# A minibinder against an Escherichia coli pyruvyl transferase family protein

The binder covers a largely hydrophobic surface on a polysaccharide pyruvyl transferase family protein from Escherichia coli. Aromatic side chains project from the target's strands, neighbouring helices present leucine, isoleucine and methionine, and a short polar stretch lies between them.

The target sequence is: MKVAVVYHYFAHYREHVFEELIRIVNEKESTIQFYGDIHSNEPNLNTYKFDNHKDKFARVNNIWFGKFLWQSNLISKLFRDSPDTIIFLGQFNFISTWISAILFRLMGKRILFWGHGVYGSEKGLKRIVRNIFNRLPHIYMTYGEHAKELMVLSGIKESSISVIYNSLNVK

The 72-residue binder starts as: DDLPDEAKKAIKKDMKVMLKELAKLMKRLEKAKDDGADDEKRKRKLAAFRAMAKGMKDFMKDPDFFALFLNQ

Computed backbone of the complex, before any changes:
Amino acid sequence: MKVAVVYHYFAHYREHVFEELIRIVNEKESTIQFYGDIHSNEPNLNTYKFDNHKDKFARVNNIWFGKFLWQSNLISKLFRDSPDTIIFLGQFNFISTWISAILFRLMGKRILFWGHGVYGSEKGLKRIVRNIFNRLPHIYMTYGEHAKELMVLSGIKESSISVIYNSLNVK
Amino acid sequence: DDLPDEAKKAIKKDMKVMLKELAKLMKRLEKAKDDGADDEKRKRKLAAFRAMAKGMKDFMKDPDFFALFLNQ
Repeated sequence: MKVAVVYHYFAHYREHVFEELIRIVNEKESTIQFYGDIHSNEPNLNTYKFDNHKDKFARVNNIWFGKFLWQSNLISKLFRDSPDTIIFLGQFNFISTWISAILFRLMGKRILFWGHGVYGSEKGLKRIVRNIFNRLPHIYMTYGEHAKELMVLSGIKESSISVIYNSLNVK
Repeated sequence: DDLPDEAKKAIKKDMKVMLKELAKLMKRLEKAKDDGADDEKRKRKLAAFRAMAKGMKDFMKDPDFFALFLNQ
């Protein structure tokens, strides 16, 4: 099984998570590839450079227009590498994520999001758009049971929500 | 707030690559009709790919369309 992980960048303080993912996937006789930029748009955030795992990282170039993101070369690299499963960061402002998730799901790929789910006080069109976005993956992976509860209350099927705190099983 | 011309060119180039790959996928789905595949599922996939290609072409013609969709 070939797994792609797509973020805008990989925060250095999460290095142990990325290294553990690489180890677990290798033990399961699968492969993992990380896609993201090497630069953060946040001034005090260092990115993880994959120095000991250069073969596991493919750089894409972030293009920001206001709060929205387009990840240049992402789609061509996903076509090139042809992963079976794609995990995206669950940020609905990432336009390339919308397009890639829809396209590759239509191609029969397994799509997962990893994110915060919904915000309890969110209203109006933004709430509607986020709910549509959160239905794009086959499984939404979130950080806690409270986040899962809020997503269920917003109308997302409970069976499509997974809480991951101590385990990263992409199957 | 204003994208540099090089950034706009890069986005359009990415969209053209995707349109090329979509054309290949649509051609393969059309060929599957000749092999007796499930026509209703195939027709729905083909319609979805065509709508996606149209949306990408419209975005490349009018980048303000994209901004209007996302500024709500």

All structures and changes in binding described here are predictions, not measurements. Each step makes one change to the parent sequence, meaning the best design so far.

## The binder's opening loop and first helix

Does L3I, in the binder's opening loop, weaken the interaction with the target? No, the interaction is predicted to tighten, and I3 joins the parent sequence. Leucine rests against target F65, whereas isoleucine finds no lasting partner, so the contacts do not explain the gain.

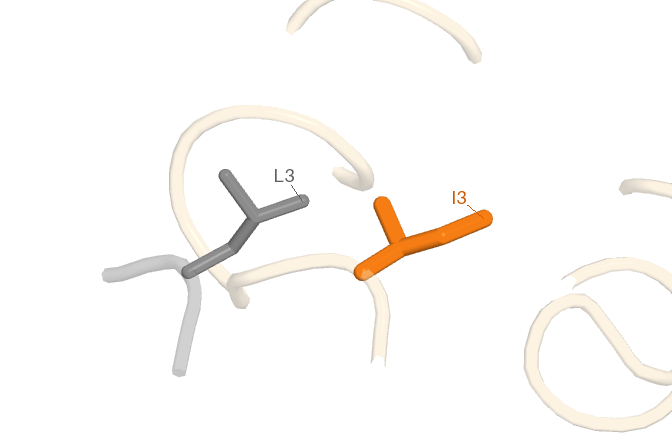
L3I is shown with the old binder laid onto the new pose, the old side chain gray and the new one orange; target residues, blue in other close-ups, are too distant to draw. Throughout, dashed lines are the polar contacts of just the one model drawn; a bond that most other predictions lack is treated as absent in the text.

If we swap in E6L, does the binder hold the target any differently? Yes, its predicted hold loosens, so E6 stays. This first-helix glutamate only grazes target I63. Leucine settles against I63, and binder L70 gains contact with target F65, but the added packing leaves the loss unexplained.

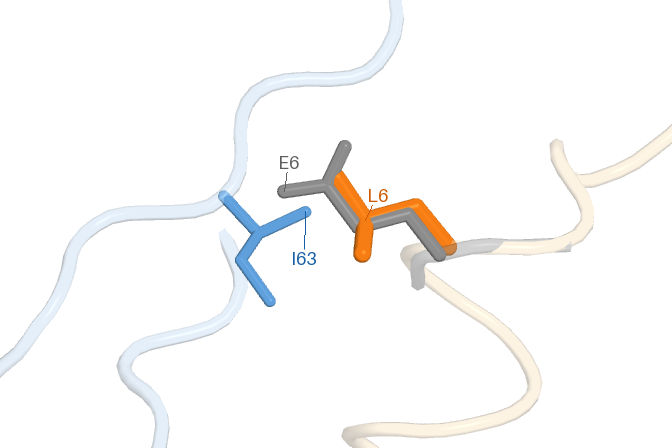
E6L is shown beside target I63.

Is A7I predicted to bind less well than the parent sequence? Yes, much weaker binding is expected. The binder's alanine sits against target F65, and with isoleucine the binder cannot be placed reliably. A bulky, branched side chain probably does not fit so close to the strand.

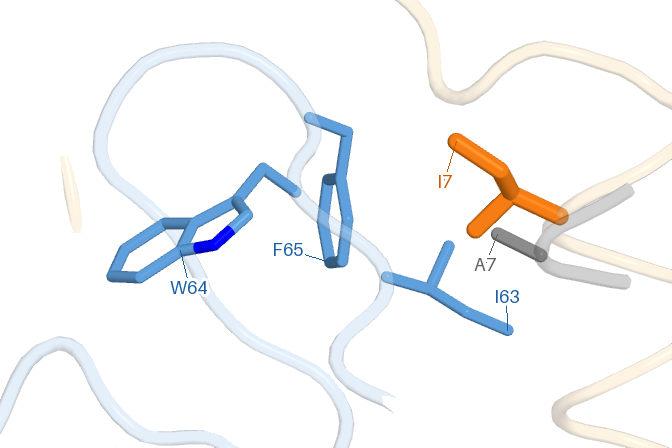
A7I is shown with target I63, W64 and F65.

Would L25V bind more weakly than the parent sequence, or more strongly? Probably neither; the predictions are roughly equal, and L25 stays. The shorter valine gives up most of leucine's contact with target M107, while binder I3 picks up target F65. Close packing on M107 may be dispensable.

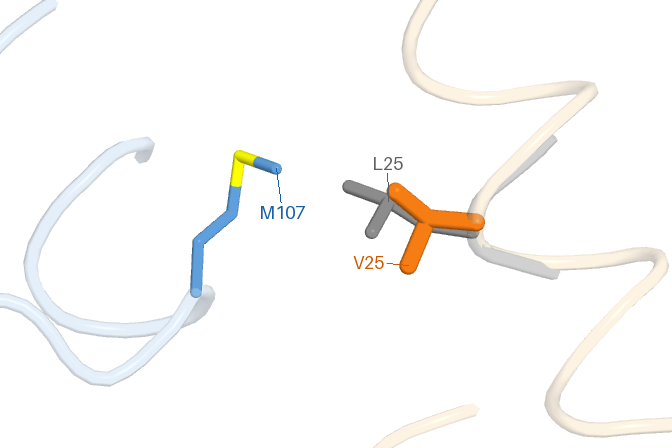
L25V is shown beside target M107.

Does D14A weaken the interaction? Yes, the predicted interaction is far weaker, with no dependable binding pose. The binder's aspartate lies against target W70 and hydrogen-bonds to both W70 and the backbone of N73. Alanine's methyl group cannot make those bonds, which likely help fix the first helix in place.

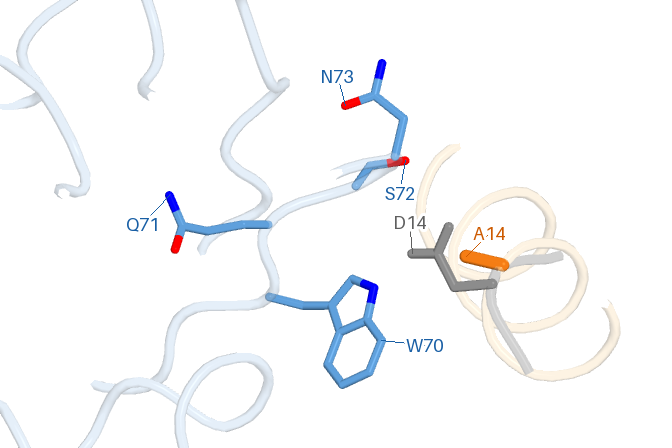
The D14A variant is laid onto the earlier pose, with target W70, Q71, S72 and N73.

With A7G swapped in, does the binder hold on any differently? Yes, it is predicted to hold less well, so A7 stays. Alanine's contact with target F65 gives way to a faint touch on I63. Binder P4 also loses F65, although binder I3 and A67 gain it and M15 reaches target W70. Glycine may leave a gap and loosen the helix; given the isoleucine result, this position seems to suit a small side chain.

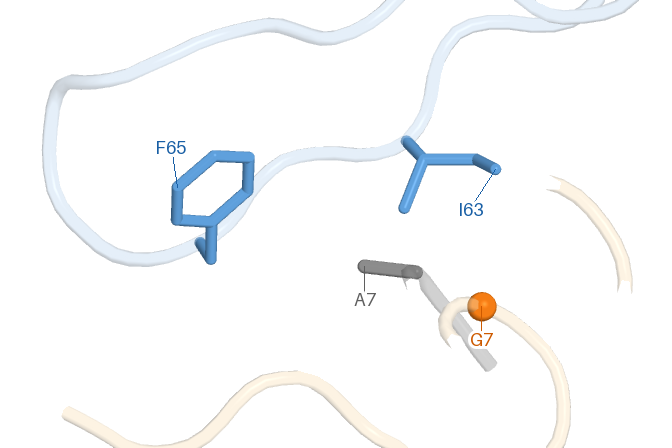
A7G is shown with target I63 and F65.

Should we expect P4K to bind less well than the parent sequence? Yes, far weaker binding is expected. Proline in the binder's opening loop leans on target F65, while the lysine variant has no trustworthy placement. A flexible, charged chain is plausibly a poor substitute for a rigid ring against an aromatic face.

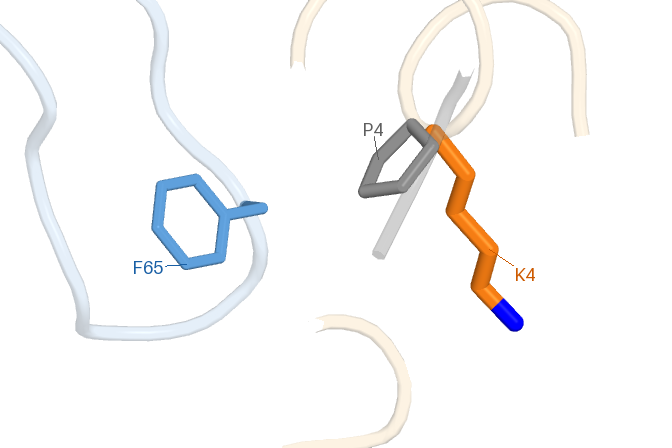
P4K is shown beside target F65.

Would A10H make binding weaker or stronger? Much weaker, by prediction. The binder's alanine lightly touches target I63, W70 and S72, whereas histidine presses on I63. Elsewhere, binder I3, M15 and L70 gain target F65, I99 and W98 respectively, but binder L22 and A48 lose target L103 and L106. The larger ring may shift how the binder sits.

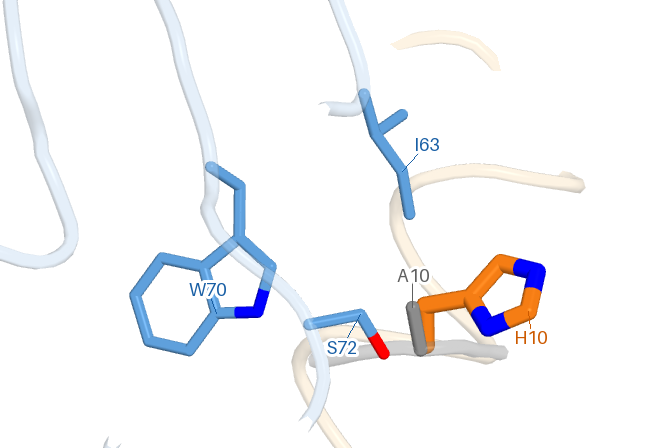
A10H is shown with target I63, W70 and S72.

## Facing the target's helices

Does K45F, in the binder's second helix, weaken the interaction? Yes, the predicted interaction is sharply weaker. Lysine only brushes target L106, yet with phenylalanine no reliable pose emerges. So slight a contact does not account for the loss, though the position may need a charged or polar side chain.

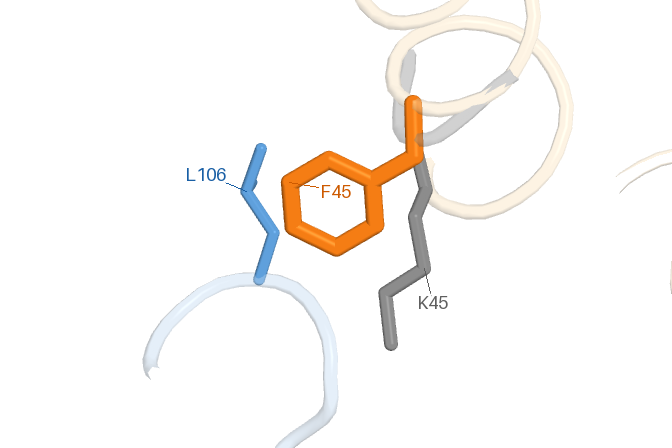
The K45F variant is laid onto the earlier pose, beside target L106.

If M18A goes into the first helix, does the binder hold on any differently? Yes, it is predicted to hold better, and A18 enters the parent sequence. Methionine lies against target I75, I99 and L103, while alanine just skims I75, F79 and L103. Binder M15 now meets target W70 and I99, and binder I3 meets F65, though binder L22 and A48 lose target L103 and L106. Removing bulk may let the helix settle more comfortably.

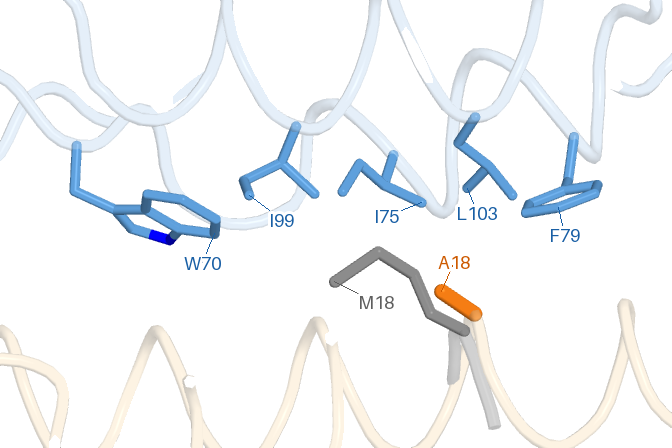
M18A is shown with target W70, I75, F79, I99 and L103.

Would A18E be expected to bind less well than the parent sequence? Yes, far weaker binding is predicted. In place of alanine's light hydrophobic contacts, glutamate hydrogen-bonds to the backbone of target N73, L74 and S76 and to the S76 side chain, and rests against N73 and S76. These bonds come with a different pose, suggesting that the oily site that accepts methionine or alanine does not tolerate a charge.

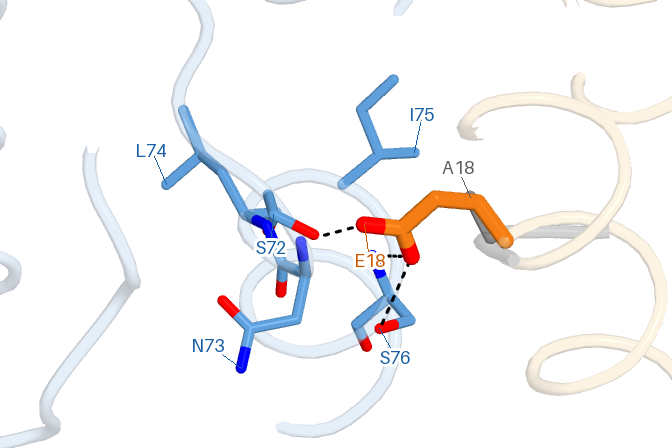
A18E is shown with the old binder laid onto the new pose, beside target S72, N73, L74, I75 and S76.

Would M52W, in the second helix, bind more weakly or more strongly? More weakly, the prediction says, so M52 stays. Methionine fits against target I102, L103 and L106. Tryptophan keeps these and adds packing and a backbone hydrogen bond at target I99. Binder D14 gains a hydrogen bond and packing with target S72, and binder L22 regains L103, but binder E6 and Q72 lose target I63 and K126. The large ring may gain local contact at the expense of overall fit.

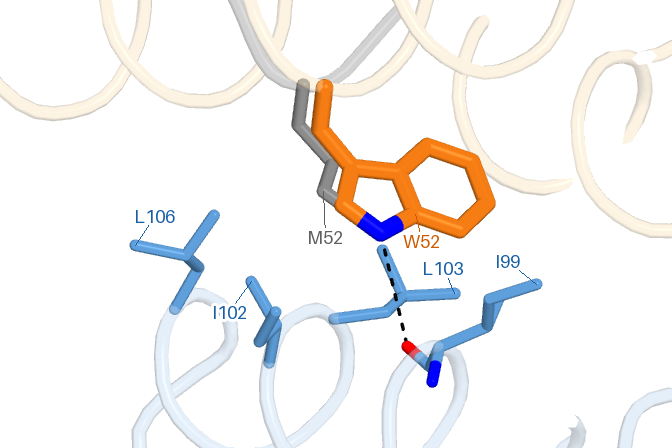
M52W is shown with target I99, I102, L103 and L106.

## The binder's third and second helices

Does A67L, in the third helix, weaken the interaction? No, the modelled interaction tightens, and L67 is carried into the parent sequence. Alanine scarcely reaches target F68 and I95. Leucine nestles against target F65 and F68, and binder L70 gains I95. The longer hydrophobic chain probably fills spare room beside the aromatic rings.

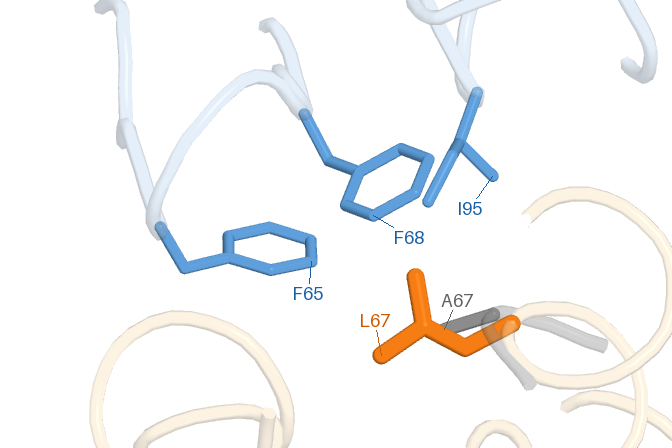
A67L is shown with target F65, F68 and I95.

If we swap in F49H on the second helix, does the hold differ? Yes, the computed hold is weaker, so F49 stays. Both rings rest on target L106, so the contacts alone give no reason. The more polar histidine is presumably a poorer partner for leucine.

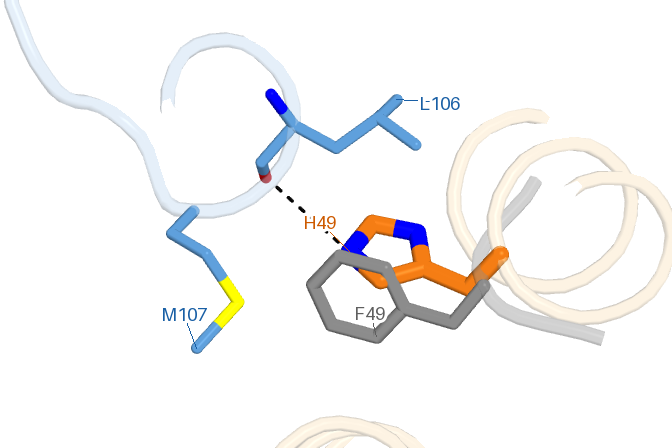
F49H is shown with target L106 and M107.

Would one expect M52F to bind less well than the parent sequence? Yes, weaker binding is expected. Phenylalanine keeps methionine's contacts with target I102, L103 and L106 and adds I99, but binder F66 loses target W98. As with tryptophan, a rigid ring seems to suit this site less well than flexible methionine.

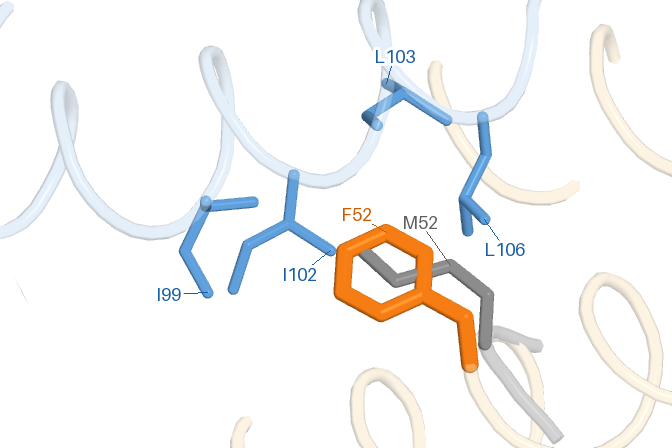
M52F is shown with target I99, I102, L103 and L106.

Would K45R bind more weakly or more strongly? Probably neither; predicted binding is about equal, and K45 stays. Arginine turns lysine's glancing contact with target L106 into a hydrogen bond to its backbone, without evident benefit. Set beside phenylalanine, this suggests that keeping the charge or polarity matters more than adding the bond.

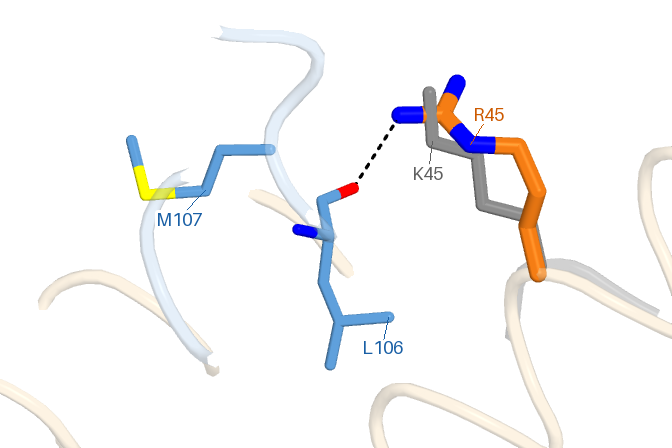
K45R is shown with target L106 and M107.

## The whole interface

The best design combines L3I, M18A and A67L and is predicted to bind far better than the start, with a confidently modelled interface.

Its sequence is: DDIPDEAKKAIKKDMKVALKELAKLMKRLEKAKDDGADDEKRKRKLAAFRAMAKGMKDFMKDPDFFLLFLNQ

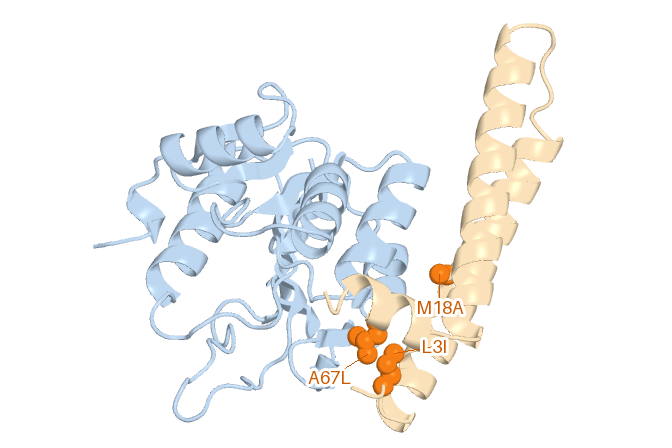
The final complex shows the target in pale blue and the binder in pale orange, with side chains that differ from the start as orange spheres.

What does this target want from a binder? The predictions favor a broad hydrophobic face with a polar anchor, binder D14, bonded to target W70 and the N73 backbone. Around target F65 and F68, they favor isoleucine at binder position 3, proline at 4, alanine at 7 and leucine at 67. Against the target's helices, they favor a small alanine at 18, a nonpolar ring at 49 and flexible methionine at 52. Binder I11, M15, F59, F66 and L70 together cover target W70, I95, W98 and I99, though no step tests them.

The predictions argue against added bulk at binder positions 7 and 10, glycine at 7, lysine at 4, leucine at 6, glutamate at 18, histidine at 49, aromatic rings at 45 and 52, and loss of the hydrogen bonds at 14. They favor side chains that match the available space over those that simply make more contacts.